# Redesigning a minibinder against an Actinoplanes I36-family protein

The target is a peptidase inhibitor family I36 protein from Actinoplanes.

Target sequence: MRSKIRLRWLASPVVSLMCVAGIQAPAYAANDVVKCNLTPSGGPHCQTGTISPNSSGHWIRVYAVNVQYVAVRDSDTNVRVFYNAAGSVGPVAVYGLYGRYYASAARNGNSAGFVQICNYTDVHGEPCVVF

Starting binder, a 69-residue minibinder: ELEKLMGEKEELTAEEFEKLAEENPEFFKKYFKDDADYKSYIKLIAEFMKMRKDGKMTREEILRALKSA

In silico complex, binder last:
């Protein structure tokens, strides 16, 4: 009985280490950019994958071209940390971010558009901006 | 390929890109599902070029943009 409790306790430390092992994920967040496209033939909305913020500055840069609106949300809480409805925006940094985030956008009429979010500055010191 | 259409140029402005696309529709249409997507995406790429600091995209960037459609 007690030995099975100790084995469960030992498995608990492994599980606890996995919980504390956040050292691997957040401390080593890789440079990342995610994007979604809007097209006349596609649906009226798109959603990107998720990224972590820049590991040093806790920011995400938003870039949107020809969309009805763009929003950036925490993927776990759905709290909206950025919104713009002016068609195109950016690159604009959003600071104070400690979760994982995605962007979503609506098509501007029947016109193509895209939204991108990224967490790094390129090797030349320029914003991460890729089509 | 796009290299042949661009000749010796390694990058284009938005205006140069739109002109190249207008003059070579059969090449650019191949990247899109239908004509509506094609026409809209050409305008989108041109708008993106205008928003860049130098107003240009390289051959590689243009090809990547077309393939991402």
């Amino acid at each position: 009985m007690r030995s099975k409790i100790r084995l469960r306790w030992l498995a608990s430390p492994v599980v606890s280490l996995m919980c504390v092992a956040g050292i691997q994920a957040p401390a080593y967040a890789a440079n990342d950019v995610v994007k979604c496209n809007l097209t006349p033939s596609g649906g009226p909305h798109c959603q990107t994958g998720t990224i972590s913020p820049n590991s040093s500055g806790h920011w995400i840069r938003v870039y949107a071209v020809n969309v009805q609106y763009v929003a950036v949300r925490d993927s776990d809480t759905n709290v909206r940390v950025f919104y713009n409805a002016a068609g195109s925006v950016g690159p604009v940094a959003v600071y104070g971010l400690y979760g994982r985030y995605y962007a979503s956008a609506a098509r501007n009429g029947n016109s193509a558009g895209f939204v991108q979010i990224c967490n790094y500055t390129d090797v030349h010191g320029e914003p991460c901006v890729v089509f | 390929e796009l290299e042949k259409l661009m000749g010796e140029k390694e990058e284009l402005t938005a205006e140069e890109f739109e002109k190249l696309a207008e003059e070579n529709p059969e090449f650019f249409k191949k990247y899109f599902k239908d004509d509506a997507d094609y026409k809209s995406y050409i305008k989108l790429i041109a708008e993106f070029m205008k928003m860049r600091k130098d107003g240009k995209m390289t051959r590689e960037e243009i090809l990547r943009a077309l393939k991402s459609a």

Every structure and every effect on binding described here was computed from models, and none has been tested at the bench.

## p.Asp34Asn

Asp34 sat in the loop leading into helix 4 of the binder, where it only grazed the target's Ser41. The change kept the side chain's size but removed its negative charge. In terms of binding the target, p.Asp34Asn was predicted to make the binder far inferior to the starting design. The model could not place the candidate with confidence, so there were no new contacts to read. The weak contact with Ser41 does not explain so large a loss; the missing charge may matter in some other way.

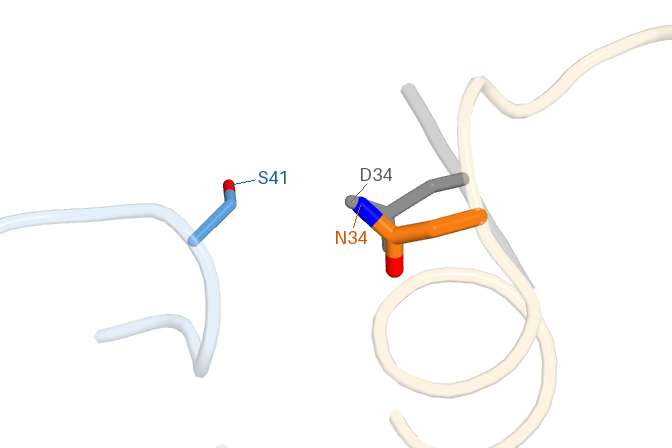
Close-up of p.Asp34Asn laid onto the earlier design's pose, with the old side chain in gray, the new one in orange and the target's Ser41 in blue. Here and below, any dashes link polar atoms that lie close in one sampled model; some don't hold up in repeat predictions, and the text doesn't count them.

## p.Leu44Met

Leu44, in the middle of helix 4, lay against the target's Val65, Ala112, Gly113, Phe114 and Phe131. Methionine is also apolar, but longer and more flexible. Our model estimated that p.Leu44Met boosted binding, by a plain margin, and it was carried forward. Met44 kept all those contacts except Phe131. Nearby, the binder's Phe48 gained Val65, and Met51 gained Val89 and Gly90, while Tyr41 lost its hydrogen bond to Asn37. A flexible side chain probably settles more easily into this apolar patch.

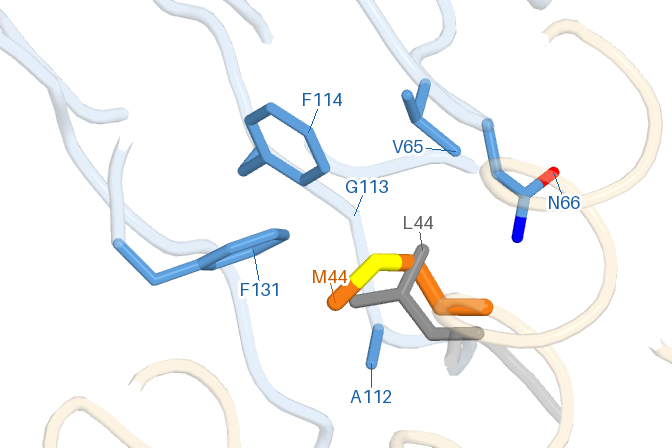
Close-up of p.Leu44Met with the target's Val65, Asn66, Ala112, Gly113, Phe114 and Phe131.

## p.Asp34Asn, on the Met44 background

The same loop change was tried on the current lead, where Asp34 still made only slight contact with the target's Ser41. Introducing p.Asp34Asn into this binder was again predicted to decrease its affinity for the target, and by a large margin. Once more there was no reliable placement to examine. The repeat suggests that the negative charge at 34 matters on both backgrounds, though the contacts do not show why.

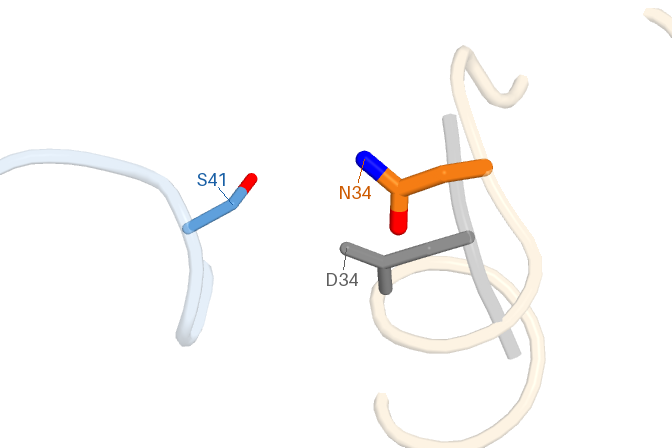
Close-up of p.Asp34Asn in the Met44 background, with the target's Ser41.

## p.Ala65Glu

Ala65, on helix 5 near the binder's C-terminal end, rested against the target's Phe131. Glutamate is longer and carries a negative charge. Binding to the target was what we examined for the p.Ala65Glu candidate, and the predicted result was a large loss relative to the current lead. The model offered no trustworthy pose. A charged side chain facing an aromatic ring is a likely reason.

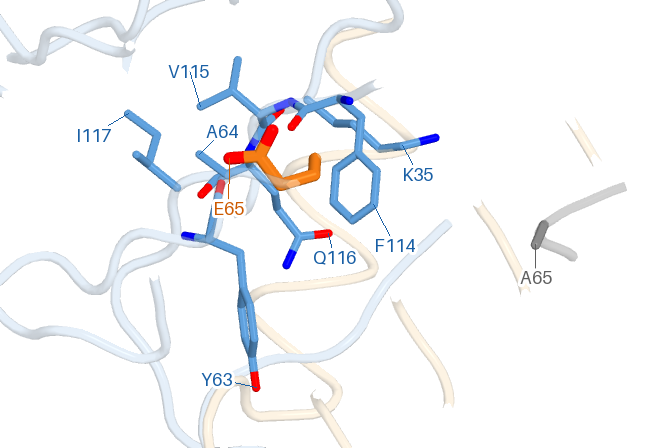
Close-up of p.Ala65Glu laid onto the earlier design's pose, with the target's Lys35, Tyr63, Ala64, Phe114, Val115, Gln116 and Ile117.

## p.Asp54Gly

Asp54 lay in the loop between helices 4 and 5 and had no steady contact with the target. Glycine removed the side chain altogether. What p.Asp54Gly produced, where the target is concerned, was essentially unaltered predicted binding. Gly54 touched nothing either, although the binder's Tyr41 now rested on the target's Thr39. A side chain that was not engaging the target probably had little to lose.

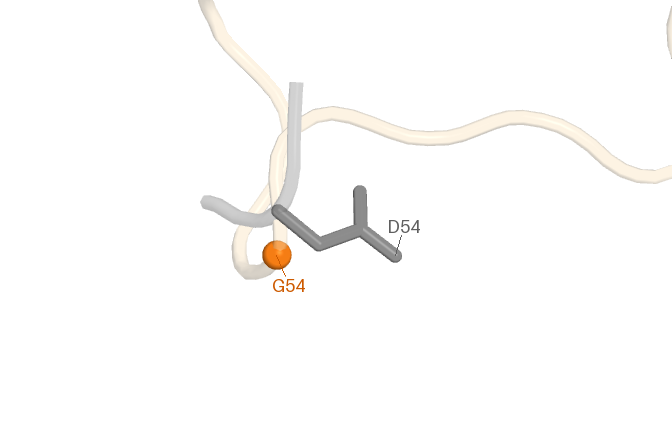
Close-up of p.Asp54Gly, with no target residue close enough to be drawn.

## p.Glu47Thr

Glu47, on helix 4, lay against the target's Val65 and hydrogen-bonded to Ser88. Threonine is shorter and uncharged. In terms of binding the target, p.Glu47Thr presumably left the binder on par with the current lead. Thr47 kept the Val65 contact but not the hydrogen bond, and the binder's Phe48 lost its contact with Val129. The hydrogen bond to Ser88 therefore seems to add little to the prediction.

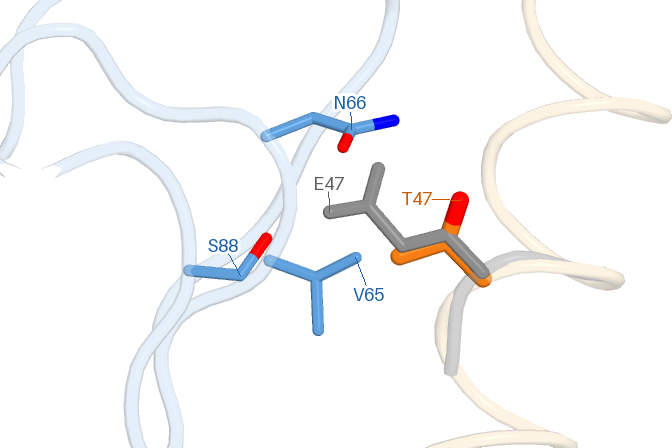
Close-up of p.Glu47Thr with the target's Val65, Asn66 and Ser88.

## p.Ala36Phe

Ala36, at the start of helix 4, came only lightly against the target's Pro40. Phenylalanine put a large aromatic ring in place of a methyl group. Our model estimated that p.Ala36Phe strongly diminished binding. The complex could no longer be modelled with confidence. The ring is probably too bulky for a place where the helix runs close to the target.

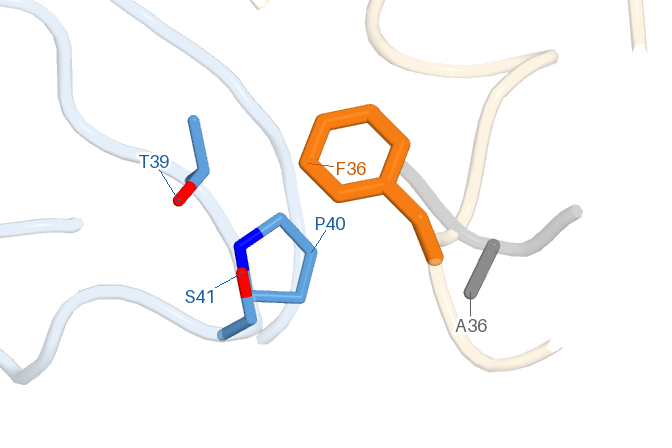
Close-up of p.Ala36Phe with the target's Thr39, Pro40 and Ser41.

## p.Ser68Ala

Ser68, at the end of helix 5, hydrogen-bonded through its backbone to the target's Asn37. The change removed only the side chain's hydroxyl. Introducing p.Ser68Ala into the binder left its predicted affinity for the target about the same. In the new model the backbone bond was no longer seen, and Ala68 instead sat against Phe131. One modest contact may simply have replaced another.

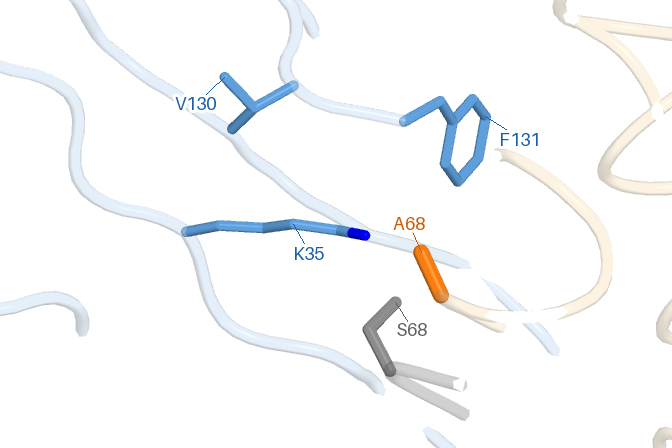
Close-up of p.Ser68Ala with the target's Lys35, Val130 and Phe131.

## p.Met44Tyr

Met44 covered the target's Val65, Ala112, Gly113 and Phe114. Tyrosine brought a rigid aromatic ring and a polar hydroxyl to the same place. Binding to the target was examined for the p.Met44Tyr candidate, and the predicted outcome was a large loss relative to the current lead. No dependable pose emerged. The rigid ring is probably harder to accommodate here than the flexible methionine.

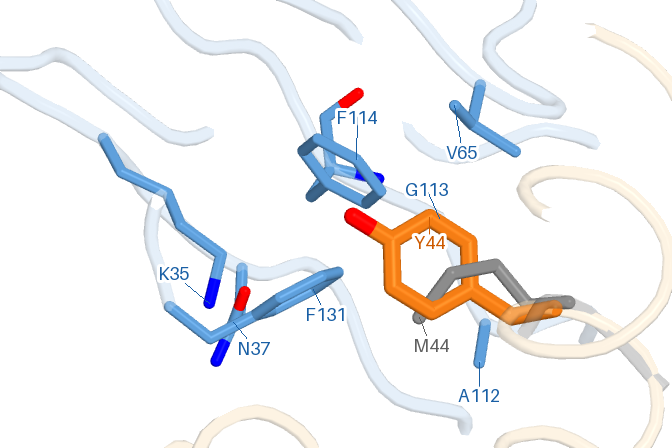
Close-up of p.Met44Tyr laid onto the earlier design's pose, with the target's Lys35, Asn37, Val65, Ala112, Gly113, Phe114 and Phe131.

## p.Glu18Leu + p.Phe27Tyr + p.Met44Ala

Three changes arrived together. Glu18 on helix 2 and Phe27 on helix 3 had no steady contact with the target, whereas Met44 had the four contacts just described. What p.Glu18Leu + p.Phe27Tyr + p.Met44Ala produced, where the target is concerned, was much tighter predicted binding, and all three were carried forward.

Leu18 and Tyr27 still did not touch the target, and Ala44 kept only Phe114. The binder's Tyr41 gained hydrogen bonds to Lys35 and Asn37, and Asp37 gained Thr39. Against that, Ile45 lost Phe131, and Phe48 lost Val129 and Phe131. A smaller residue at 44 may have let the helix settle differently, but this candidate alone cannot divide the credit.

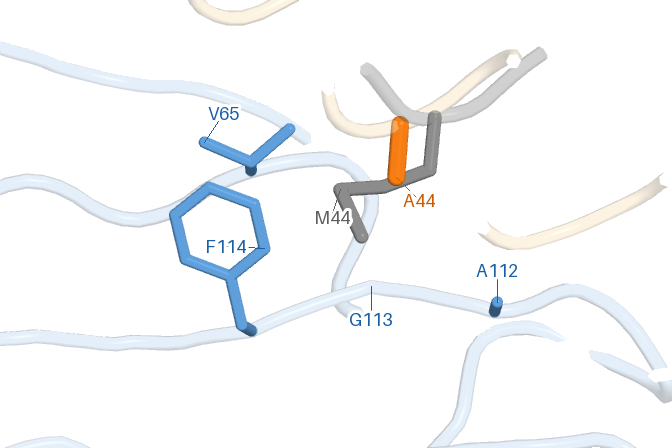
Close-up of p.Met44Ala with the target's Val65, Ala112, Gly113 and Phe114.

## p.Arg52Met

Arg52, in the loop just after helix 4, lightly touched the target's Glu126 in this model. Methionine is of similar length but has no charge. In terms of binding the target, p.Arg52Met presumably made the binder far inferior to the current lead. The model lost its confident placement. Giving up a positive charge beside an acidic residue is the likeliest reason.

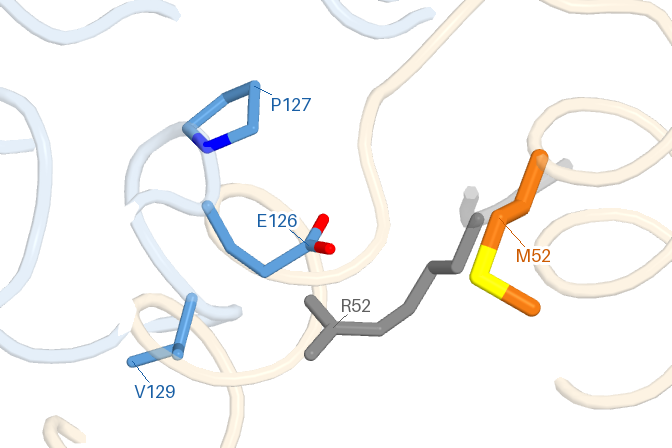
Close-up of p.Arg52Met laid onto the earlier design's pose, with the target's Glu126, Pro127 and Val129.

## p.Asp37Met

Asp37, near the start of helix 4, rested on the target's Thr39 and Ser41 and hydrogen-bonded to both the side chain and the backbone of Ser41. Methionine is apolar. Our model estimated that p.Asp37Met diminished binding, by a plain margin. Met37 kept only Thr39, and the neighboring Ser40 of the binder lost its contact with Pro40. The loss of the hydrogen bonds to Ser41 probably accounts for the drop.

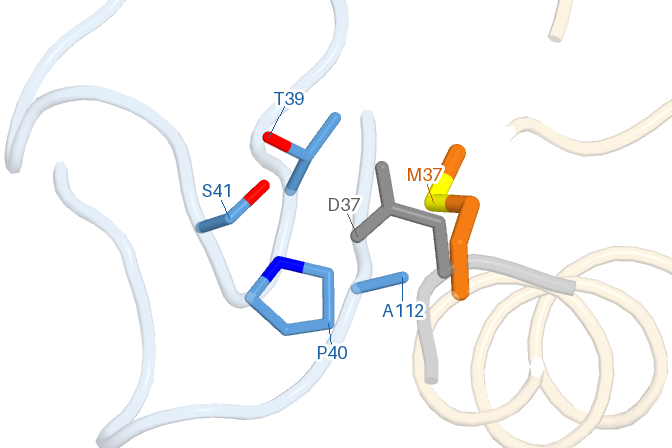
Close-up of p.Asp37Met with the target's Thr39, Pro40, Ser41 and Ala112.

## p.Ala65Ile

In the current lead, Ala65 only brushed the target's Lys35 and Val130. Isoleucine is larger and equally apolar. Introducing p.Ala65Ile into the binder plainly increased its predicted affinity for the target, and it was carried forward. Ile65 now lay firmly against Phe114 and Val130. Extra apolar surface against apolar neighbors is the likely benefit.

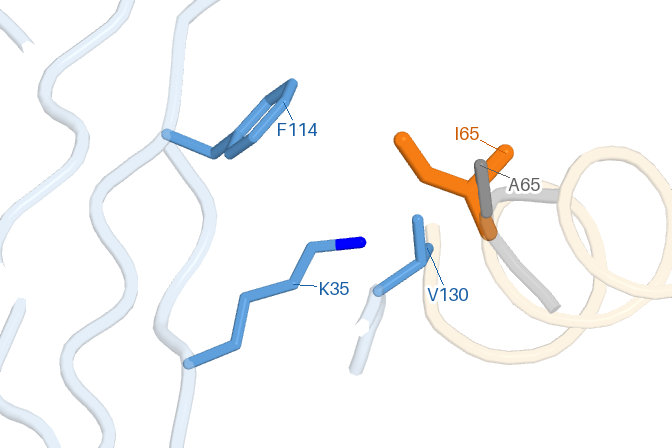
Close-up of p.Ala65Ile with the target's Lys35, Phe114 and Val130.

## p.Arg52His

Arg52 now formed a salt bridge with the target's Glu126. Histidine is shorter and usually only partly charged. Binding to the target was examined for the p.Arg52His candidate, and the predicted result was a plain loss relative to the current lead. His52 merely grazed Tyr63, and the binder's Lys53 lost its backbone hydrogen bond to Glu126. The binder's Glu61 also moved out of its unfavorable closeness to the target's Asp122, yet this did not make up for the lost salt bridge, the probable cause.

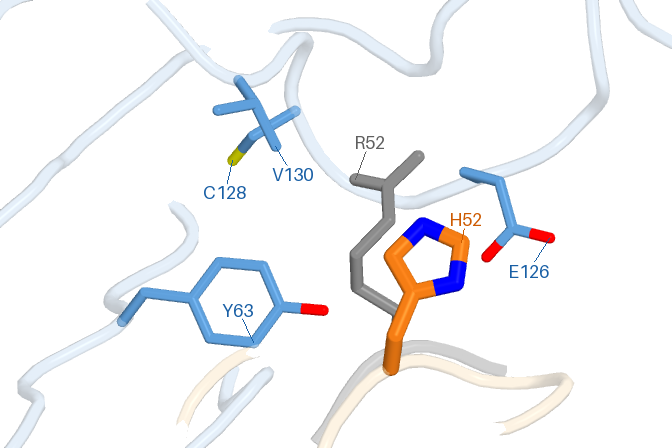
Close-up of p.Arg52His with the target's Tyr63, Glu126, Cys128 and Val130.

## p.Ala36Ser + p.Ala44Tyr + p.Glu61Ser

Ala36 lightly met the target's Pro40, Ala44 lay on Phe114, and Glu61 on helix 5 rested on Val130 while sitting near the like-charged Asp122. What this trio produced, where the target is concerned, was much weaker predicted binding, with no confident placement. Tyrosine had already fared badly at 44 on its own, so it is a plausible culprit, but the three effects cannot be separated.

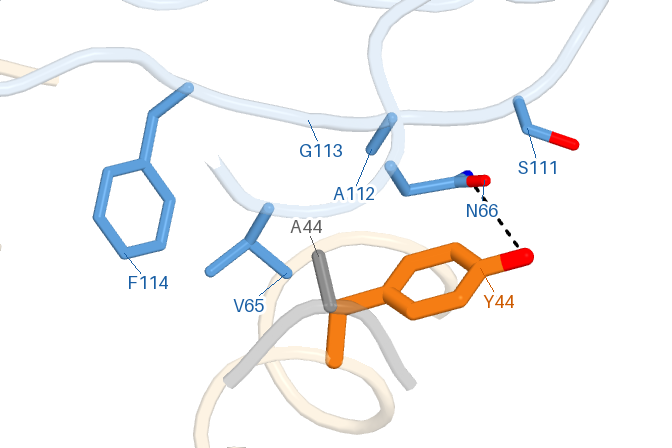
Close-up of p.Ala44Tyr with the target's Val65, Asn66, Ser111, Ala112, Gly113 and Phe114.

## p.Ala44Met

This change put methionine back at 44, where Ala44 touched only the target's Phe114. In terms of binding the target, p.Ala44Met presumably made the binder far inferior to the current lead. Met44 regained Val65, Ala112 and Gly113 and kept Phe114, but elsewhere the binder's Asp37 lost Thr39, Tyr41 lost Phe114 and Met57 lost Val130. The larger side chain probably gains its own contacts at its neighbors' expense.

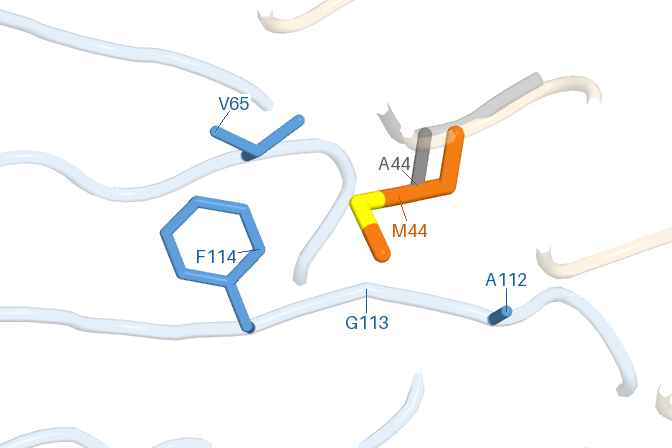
Close-up of p.Ala44Met with the target's Val65, Ala112, Gly113 and Phe114.

## p.Arg52Glu

Here the salt bridge from Arg52 to the target's Glu126 was replaced by a side chain of opposite charge. Our model estimated that p.Arg52Glu strongly diminished binding. Glu52 only skimmed Tyr63. Ile65 gained Phe131, but Lys53 lost its backbone hydrogen bond to Glu126, Tyr41 lost Phe114 and Met57 lost Val130. Repulsion between two negative charges is the likely reason.

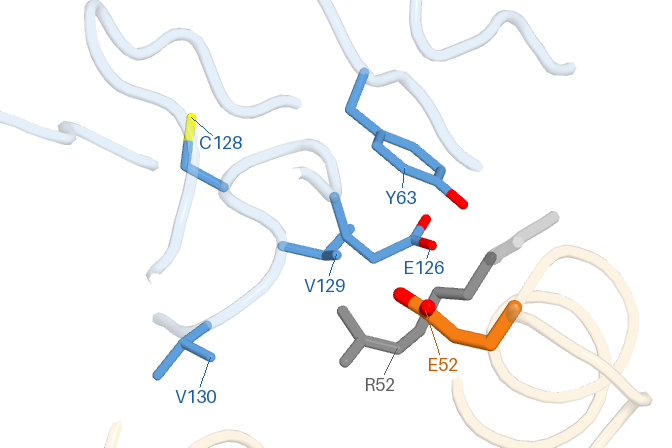
Close-up of p.Arg52Glu with the target's Tyr63, Glu126, Cys128, Val129 and Val130.

## p.Asp37Ile

Asp37 still held Ser41 through its hydrogen bonds and rested on Thr39. Isoleucine is apolar and branched. Introducing p.Asp37Ile into the binder greatly decreased its predicted affinity for the target, and no reliable pose was found. As with methionine, an apolar side chain cannot replace those hydrogen bonds.

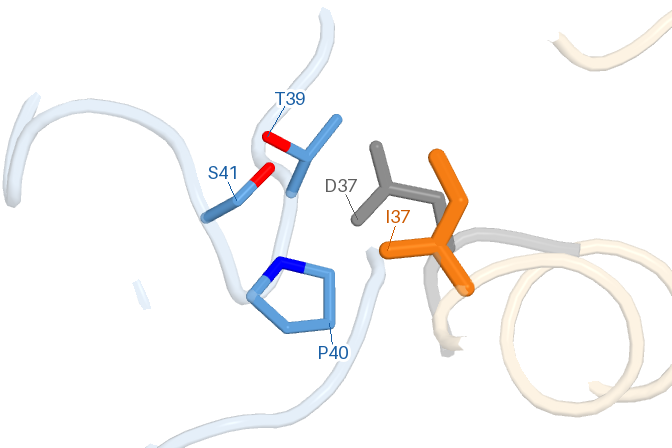
Close-up of p.Asp37Ile with the target's Thr39, Pro40 and Ser41.

## p.Lys53Arg

Lys53, in the loop after helix 4, hydrogen-bonded through its backbone to the target's Glu126. Arginine keeps the positive charge. Binding to the target was examined for the p.Lys53Arg candidate, and the prediction was parity with the current lead. Arg53 made the same backbone bond, which would explain why the swap mattered so little.

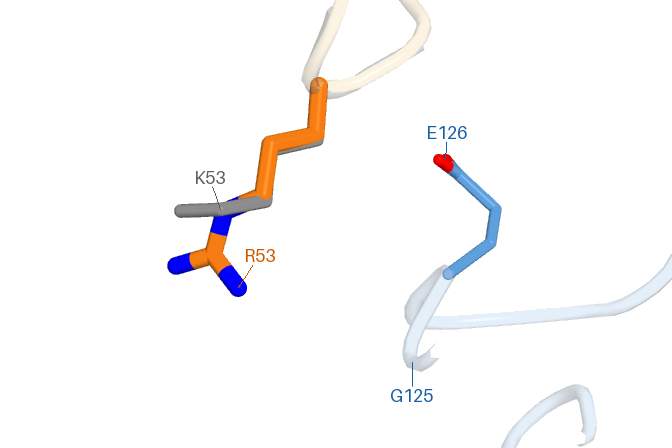
Close-up of p.Lys53Arg with the target's Gly125 and Glu126.

## The final design

The best candidate was the one carrying p.Glu18Leu, p.Phe27Tyr, p.Leu44Ala and p.Ala65Ile relative to the start. It was predicted to bind far better than the starting design, with a confidently modelled interface.

Final binder: ELEKLMGEKEELTAEEFLKLAEENPEYFKKYFKDDADYKSYIKAIAEFMKMRKDGKMTREEILRILKSA

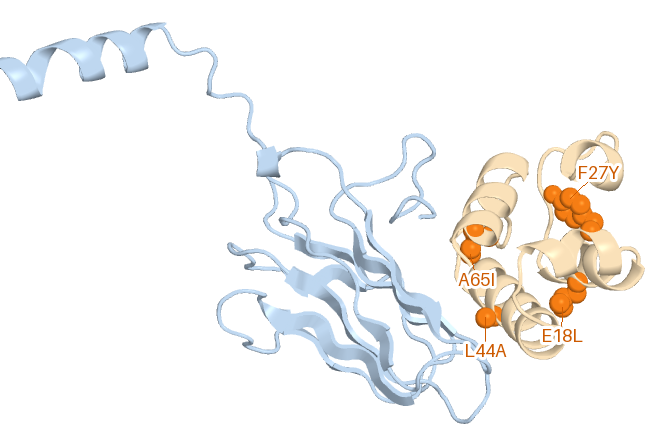
The whole final complex, with the target in pale blue, the binder in pale orange and the side chains that differ from the start as orange spheres.

## What this target wants from a binder

The predictions favor a binder whose helix 4 lies across the target's apolar patch around Val65 and Phe114, with polar contacts at both ends. At 37, they favor aspartate, which hydrogen-bonds to Ser41; both apolar replacements lost ground. At 52, they favor arginine facing Glu126; neutral methionine, histidine and especially glutamate should be avoided.

At 44, small is best. Methionine beat leucine, but restoring it in place of alanine cost a great deal, so alanine earns real credit within the triple change. What Leu18 and Tyr27 add remains unknown. Tyrosine at 44 is best avoided. At 65, an apolar side chain is wanted, with isoleucine ahead of alanine and glutamate strongly disfavored.

Position 34 should stay aspartate, though the contacts do not say why, and 36 should not take a bulky aromatic. Positions 47, 53, 54 and 68 tolerated the single changes tried. Tyr41, Phe48 and Met51 also make broad contact in the final model, but they were never varied, so their importance is inferred from contacts alone. The wider lesson is that more contacts at one position do not guarantee better predicted binding if neighboring residues lose theirs.